The target, a phosphotyrosine protein phosphatase I domain-containing protein from Bradymonadales: MSTMTNKSKTRRIVFVCSGNICRSPLAEAMAKPMLEERGIPAVVISAGTLGLQGRSAAANSVTVAGEVGIDLEGHRSQGVSIPLMRMADHIVVMAPRHEAELVGKDRGLTGKIVRLWEYLDEDLDHIPDPVGQDVETFRVMRDRVQEALERWIGKL

The starting design, an 87-residue minibinder: GKKEFKKFKKELEKLNKIFKEIMKEIKKLDEDDRKLAEEMIEAAWDVIYDARGNGIDAVKQAIRMLEFVKDYIKDKLEEKKEKKKKQ

Predicted structure:
């Protein structure tokens, strides 16, 4: 068992959804303080499979992040890229479609995929996209992301 | 105003510092690892280029991307050192 070397190794984590507007920006921002609190050194970033560049986070994502002390105002979307995915230690996806797109581009990514919804007590097959819906739907998404991240990071 | 410009200037200094650190080490990588790091650096610069007036947020994004590259290089160079110790 390599205890000190593994525990001190920085983890490179990429959070992926479709637009990089609603779910993955929030996951990125929430994960950072969770990792810090547990003493897990990490570099975190998020990206979207739709390839949107330079877009702000959804207004409701900014709102619900703010309710828990997280500032998403500075978020700007980016598309996934093969170099980013290959450099990651963990690629955290919000739905099976995200996994399928990434693995379809590079099958070597399979061992890095983390299916975030699998860490919920709820019997869900993805984290639903709240786009276009009211702020309460975004709060549900936020709470799901928070619960799943706490459990996943707790097992690192 | 002056406060916003100072913040932007600070982020540019951080970006330049990280980039210089990367460039000191990148030549030590094996060819495939170096090419991957170079592709990510190009992607980071593309973020800044495409921003056109969203300068500070784009610079912050590029910094996060370069932090990935810097850590990747560190890992690969440590792997090379461990391989040499076993020879």
């Amino acid at each position: 068992m390599s205890t000190m070397t593994n525990k001190s190794k920085t983890r490179r984590i990429v959070f992926v959804c479709s637009g990089n507007i609603c779910r993955s920006p929030l996951a990125e921002a929430m994960a950072k303080p969770m990792l810090e609190e547990r003493g897990i050194p990490a570099v975190v970033i998020s990206a979207g499979t739709l390839g949107l560049q330079g877009r702000s986070a959804a207004a409701n994502s900014v709102t619900v992040a703010g309710e828990v002390g997280i500032d998403l105002e500075g978020h700007r979307s980016q598309g996934v890229s093969i170099p980013l995915m290959r450099m990651a230690d963990h690629i955290v996806v919000m739905a099976p479609r995200h996994e399928a797109e990434l693995v379809g581009k590079d099958r070597g990514l399979t061992g890095k995929i983390v299916r975030l919804w699998e860490y919920l007590d709820e019997d869900l097959d993805h984290i639903p996209d709240p786009v276009g819906q009211d702020v309460e739907t975004f709060r549900v998404m936020r709470d799901r992301v928070q619960e799943a991240l706490e459990r996943w990071i707790g097992k690192l | 105003g002056k406060k916003e410009f100072k913040k932007f200037k600070k982020e540019l200094e951080k970006l330049n510092k990280i980039f210089k650190e990367i460039m000191k080490e990148i030549k030590k990588l094996d060819e495939d690892d170096r090419k991957l790091a170079e592709e990510m650096i190009e992607a980071a610069w593309d973020v800044i280029y495409d921003a056109r007036g969203n300068g500070i947020d784009a610079v912050k994004q590029a910094i996060r991307m370069l932090e990935f590259v810097k850590d990747y290089i560190k890992d690969k160079l440590e792997e090379k050192k461990e391989k040499k110790k076993k020879q």

The site spans a nonpolar patch on the target, formed by strand residues such as Val43 and Ile45 and the helix carrying Pro83, Leu84 and Met87. The target's charged Arg12, Glu28 and Arg76 border it. The binder covers this surface with its second and third helices. Every structure and outcome here is a computed prediction, not a measurement. Each round edits the incumbent, the best binder design so far.

Round 1 tests Leu36His + Lys74Ser, and the predicted verdict is strongly detrimental. On the binder's second helix, Leu36 rests against the target's Pro83, Arg86 and Met87, while histidine keeps only Arg86. Lys74 merely grazes target Thr10, so the lost nonpolar packing is the likelier cause.

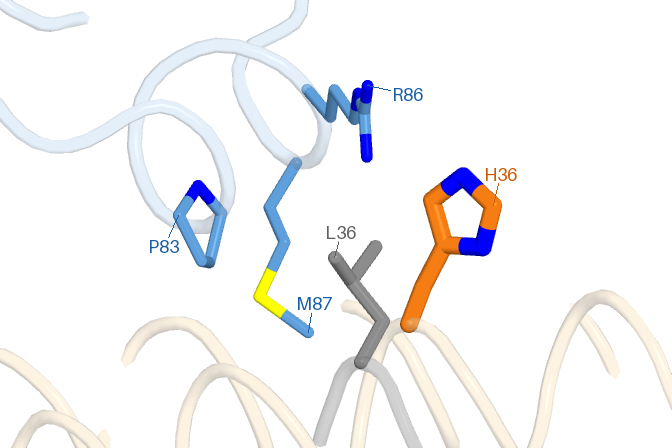
Leu36His beside target Pro83, Arg86 and Met87, with the old side chain gray, the new one orange and target residues blue. In every panel, a dashed line is a polar contact in that particular model; a bond that most other predictions lack is treated as absent in the text.

In round 2, Glu39Tyr + Arg64Trp looks like a far worse binder than the incumbent in the model. Glu39 originally touches target Pro83, and Arg64, on the third helix, forms a salt bridge with target Glu28. Tryptophan cannot supply that charge, but the variant has no reliable placement, so the explanation is tentative.

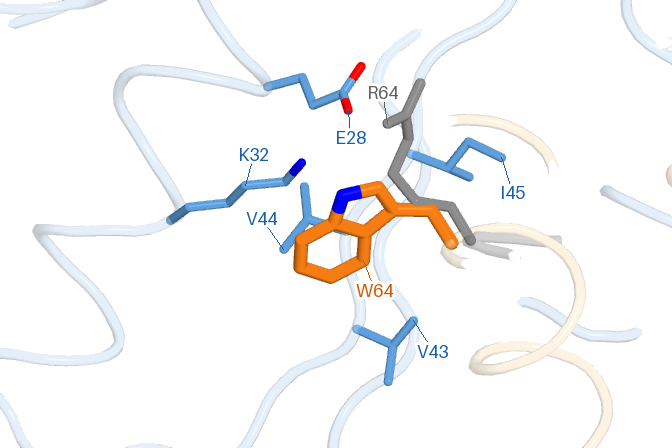
Arg64Trp with target Glu28, Lys32 and Ile45.

Round 3 brings Glu39Arg + Met65Leu, predicted to leave affinity about the same. Arginine still meets target Pro83, and leucine takes over methionine's contact with target Ile45. Charge apparently matters little at binder position 39.

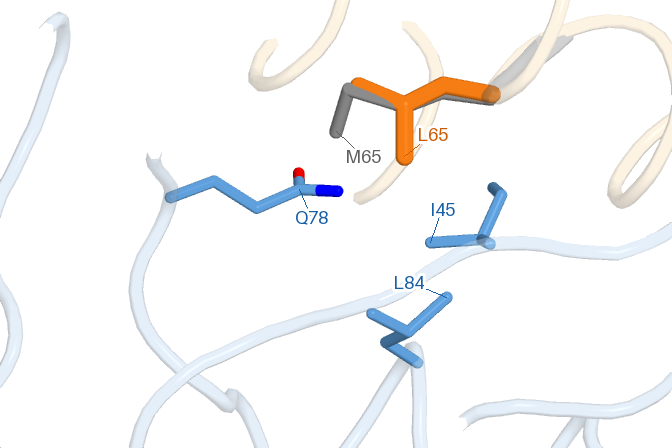
Met65Leu with target Ile45, Gln78 and Leu84.

With Lys7Glu + Ala37Val in round 4, predicted binding is maintained. Binder position 7, on the first helix, has no lasting target contact, and position 37 only brushes target Met87 with either side chain. Neither tie is carried forward.

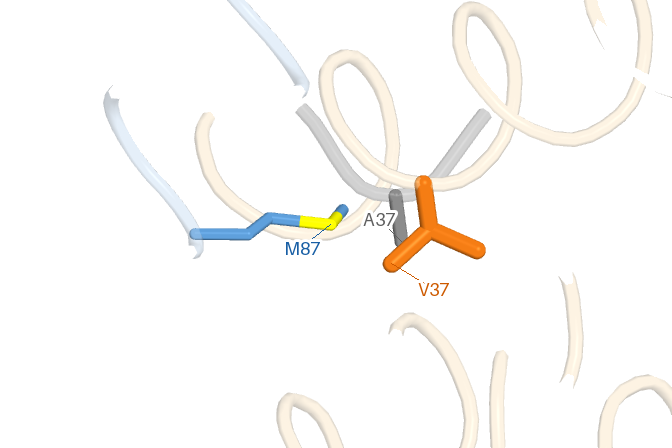
Ala37Val near target Met87.

Round 5 tries Phe68Gln + Asp71Pro, and the computed verdict is severely detrimental. Phe68 normally sits among the target's strand residues, Leu84 and Ala88, while Asp71 pairs with target Arg12. The variant cannot be placed with confidence. A polar group in a greasy site and a proline in the third helix are both plausible culprits.

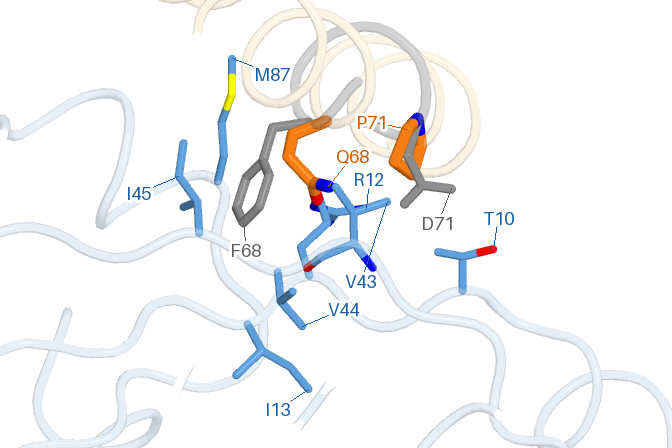
Phe68Gln + Asp71Pro laid onto the earlier design's pose, with target Arg12, Val43, Ile45 and Met87.

In round 6, Gln61Tyr + Asp75Trp looks like a much weaker predicted binder. Tyrosine improves on glutamine's glancing contacts, lying against target Ile45 and Gln78 and hydrogen bonding to the backbone of Ser46. But tryptophan trades Asp75's salt bridge with target Arg12 for contact with Lys9, and the binder's Asp57, Met65 and Tyr72 also lose contacts. Those losses seem to outweigh the gains.

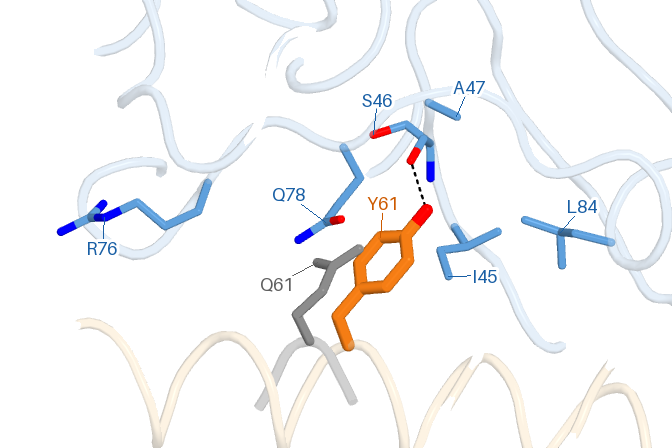
Gln61Tyr with target Ile45, Ser46 and Gln78.

Round 7's Gln61Thr + Arg64Phe is expected to reduce affinity sharply. Threonine touches target Gln78, and phenylalanine settles on target Ile45, which the binder's Met65 no longer contacts. The bridge to target Glu28 is gone, suggesting that nonpolar packing is a poor substitute for it.

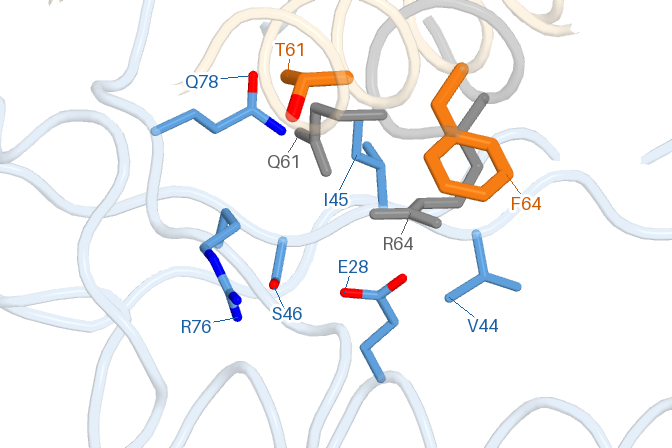
Gln61Thr + Arg64Phe with target Glu28, Ile45 and Gln78.

With Leu36Phe + Arg64Lys in round 8, modelled binding is reduced. Lysine preserves the bridge to target Glu28 and adds contact with Ile45. Phenylalanine, like histidine earlier, keeps target Arg86 but loses Pro83 and Met87. Leucine's branched shape may fit here better than a ring, though the lysine could share the blame.

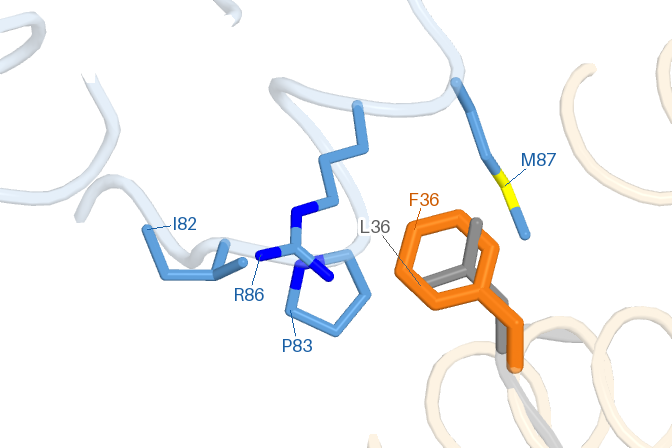
Leu36Phe with target Pro83, Arg86 and Met87.

Round 9 tests Glu39Met + Tyr72Gln, and the predicted verdict is heavily detrimental. In the incumbent, Glu39 meets target Pro83, and Tyr72 lies against target Arg12 and Met87. The variant finds no dependable binding position. Since position 39 accepted arginine, suspicion falls on the missing ring.

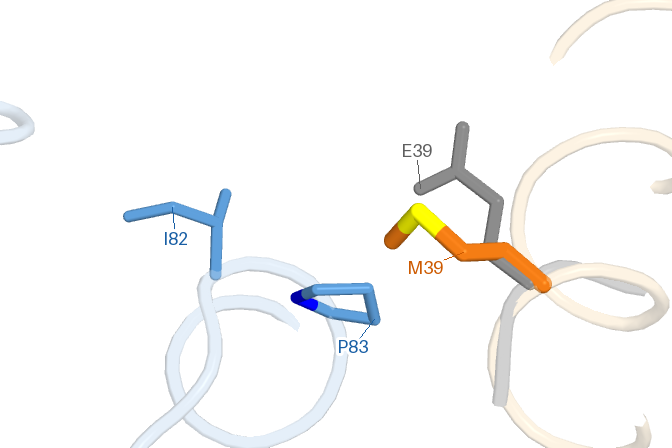
Glu39Met laid onto the earlier design's pose, beside target Ile82 and Pro83.

In round 10, Tyr72Gln + Asp75Gln looks like a far worse binder by prediction. Both glutamines hydrogen bond to target Arg12, and Gln72 still touches Met87. However, the binder's Phe68 loses target Ile13 and Val44. Neutral hydrogen bonds seem unable to replace an aromatic face and a salt bridge together.

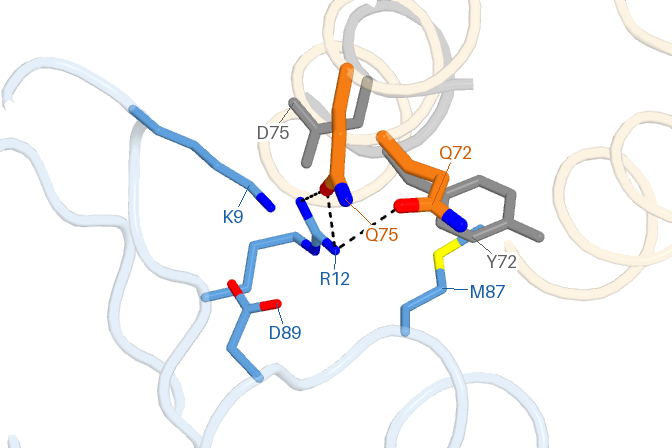
Tyr72Gln + Asp75Gln with target Lys9, Arg12 and Met87.

Round 11's Asp57Glu + Phe68Leu is predicted to leave affinity essentially unaltered. Glutamate stays against target Gly74 and Arg76 but drops the salt bridge with Arg76. Leucine reaches less of the strands than phenylalanine, yet contacts target Arg12, Ile45, Leu84 and Met87. A smaller hydrophobic group apparently suffices, though the incumbent stays.

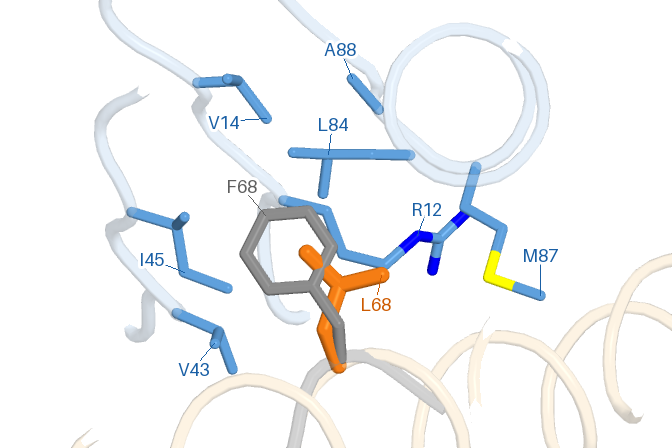
Phe68Leu with target Arg12, Ile45, Leu84 and Met87.

With Phe68Trp + Val69Glu in round 12, computed binding is greatly reduced. Tryptophan keeps most of phenylalanine's partners, but glutamate puts a charge against target Met87 where valine offered a nonpolar surface. The binder's Asp57, Met65 and Asp71 also lose contacts. The charge, the bulkier ring or both could be responsible.

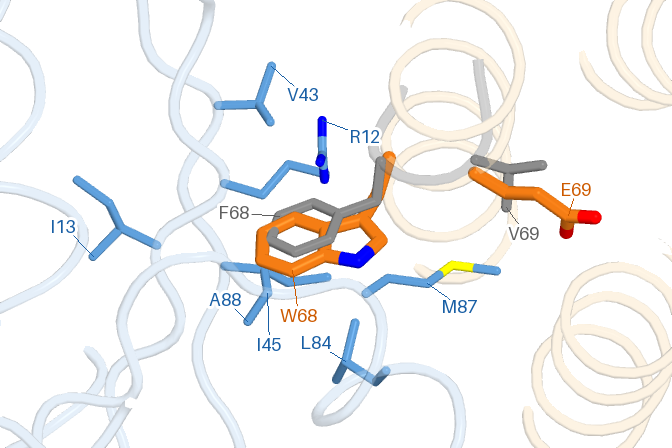
Phe68Trp + Val69Glu with target Arg12, Ile45, Leu84 and Met87.

Round 13 tries Met65Leu + Glu67Pro, and the modelled verdict is detrimental. Leucine again touches target Ile45, and proline, like glutamate, only skims target Val43. Because Met65Leu was tolerated before, the likelier problem is proline, which removes a backbone hydrogen bond within the third helix.

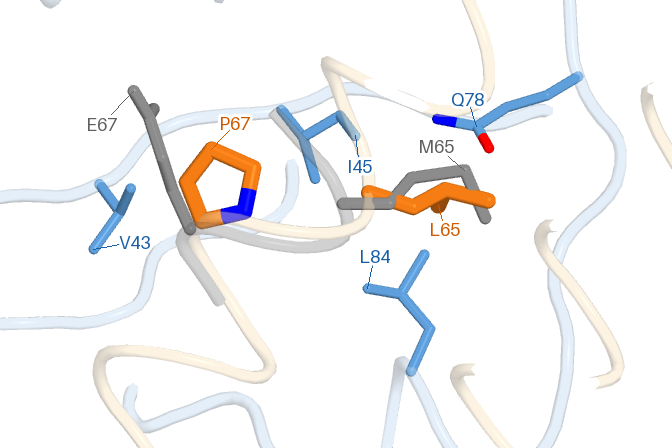
Met65Leu + Glu67Pro with target Val43 and Ile45.

In round 14, Glu39Pro + Tyr72Phe looks neither better nor worse than the incumbent in predicted binding. Proline keeps the contact with target Pro83, so not every helical position rejects it. Phenylalanine keeps target Arg12 and Met87, suggesting that tyrosine's hydroxyl is dispensable. The incumbent stays.

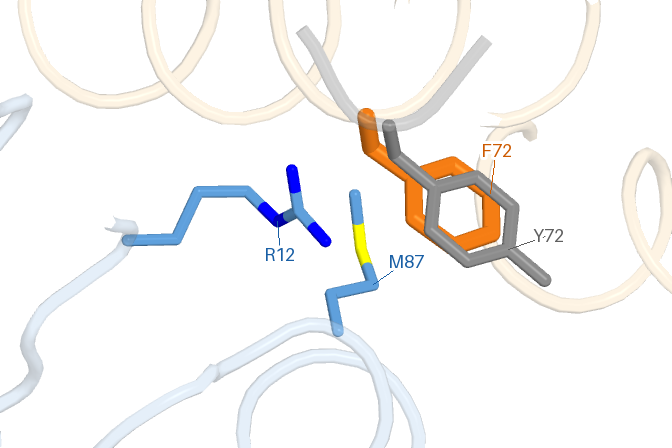
Tyr72Phe with target Arg12 and Met87.

Round 15 brings Val47Lys + Asp71Ala, predicted to boost affinity. On the second helix, valine hardly reaches target Gln53, whereas the longer lysine hydrogen bonds to it. Alanine gives up Asp71's salt bridge with target Arg12 but still touches Thr10 and Arg12. The binder's Gln61 also gains a hydrogen bond to the backbone of target Arg76, and Arg64 gains contact with target Ile45. Neither edit can take sole credit, and both enter the new incumbent.

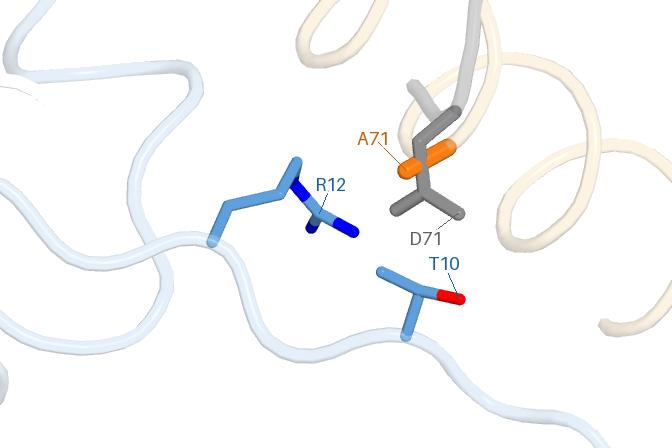
Asp71Ala with target Thr10 and Arg12.

With Asp57Ile + Asp75Glu in round 16, predicted binding holds steady. Isoleucine touches target Arg76 but loses the salt bridge and Gly74. In the new incumbent, Asp75 bridges to the target's Lys9 and Arg12, close to its like-charged Asp89. Glutamate keeps the Arg12 bridge and simply rests against Lys9, which seems enough. Neither edit is kept.

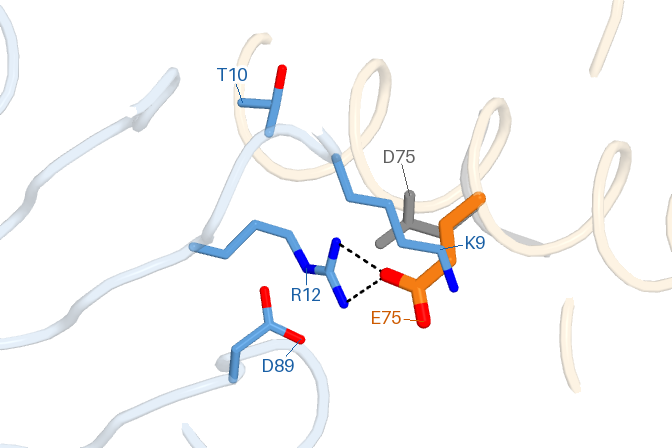
Asp75Glu with target Lys9, Arg12 and Asp89.

Round 17 tests Tyr72Met + Asp75Gln, and the computed verdict is detrimental. Methionine retains tyrosine's contacts with target Arg12 and Met87, while glutamine replaces the salt bridges with a hydrogen bond to Arg12 and contact with Lys9. The binder's Glu39 gains a bridge to target Arg86, but that apparently cannot offset losing both ring and charge.

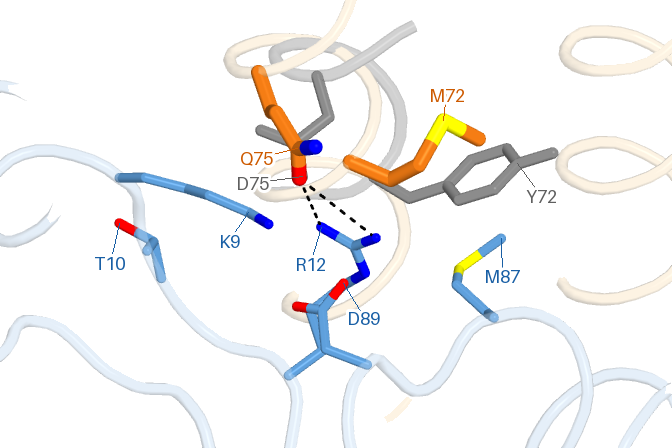
Tyr72Met + Asp75Gln with target Lys9, Arg12 and Met87.

In round 18, Met65Leu + Tyr72Trp looks like a better predicted binder than the incumbent. Methionine by now only brushes target Ile45 and Gln78, and leucine adds a faint touch of Leu84. Tryptophan keeps tyrosine's partners, target Arg12 and Met87, so the contacts alone do not explain the gain. Its broader ring may cover them better, though neither edit is tested alone. Both are kept.

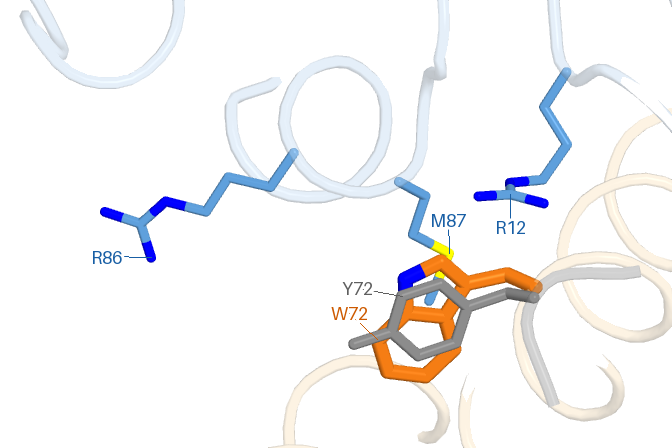
Tyr72Trp with target Arg12, Arg86 and Met87.

The best design overall carries Val47Lys + Met65Leu + Asp71Ala + Tyr72Trp and is predicted to bind better than the start, with a confidently modelled interface.

Its sequence: GKKEFKKFKKELEKLNKIFKEIMKEIKKLDEDDRKLAEEMIEAAWDKIYDARGNGIDAVKQAIRLLEFVKAWIKDKLEEKKEKKKKQ

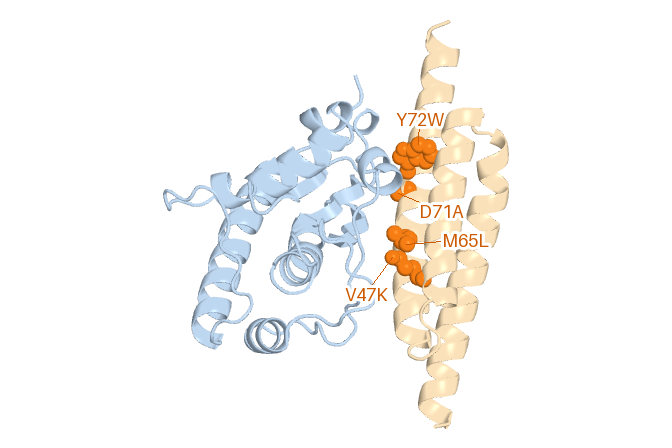
The final complex, target pale blue and binder pale orange, with side chains that differ from the start as orange spheres.

For this target, the predictions favor a nonpolar core: binder Phe68, or leucine there, over Ile45 and Leu84, with Leu36, Met40 and Val69 against the helix bearing Met87. They favor an aromatic ring at binder position 72 against target Arg12 and Met87, a positive charge at 64 for target Glu28, and an acid at 75 for target Arg12. The best design adds Lys47 reaching target Gln53, leucine at 65 and a small alanine at 71. Binder positions 39 and 57 appear more forgiving, and the salt bridges from 57 and 71 seem optional.

Since edits come in pairs, the warnings are inferences. The predictions disfavor rings at binder positions 36 and 64, polar or charged groups at 68 and 69, glutamine or methionine at 72, an uncharged residue at 75, and proline in the third helix.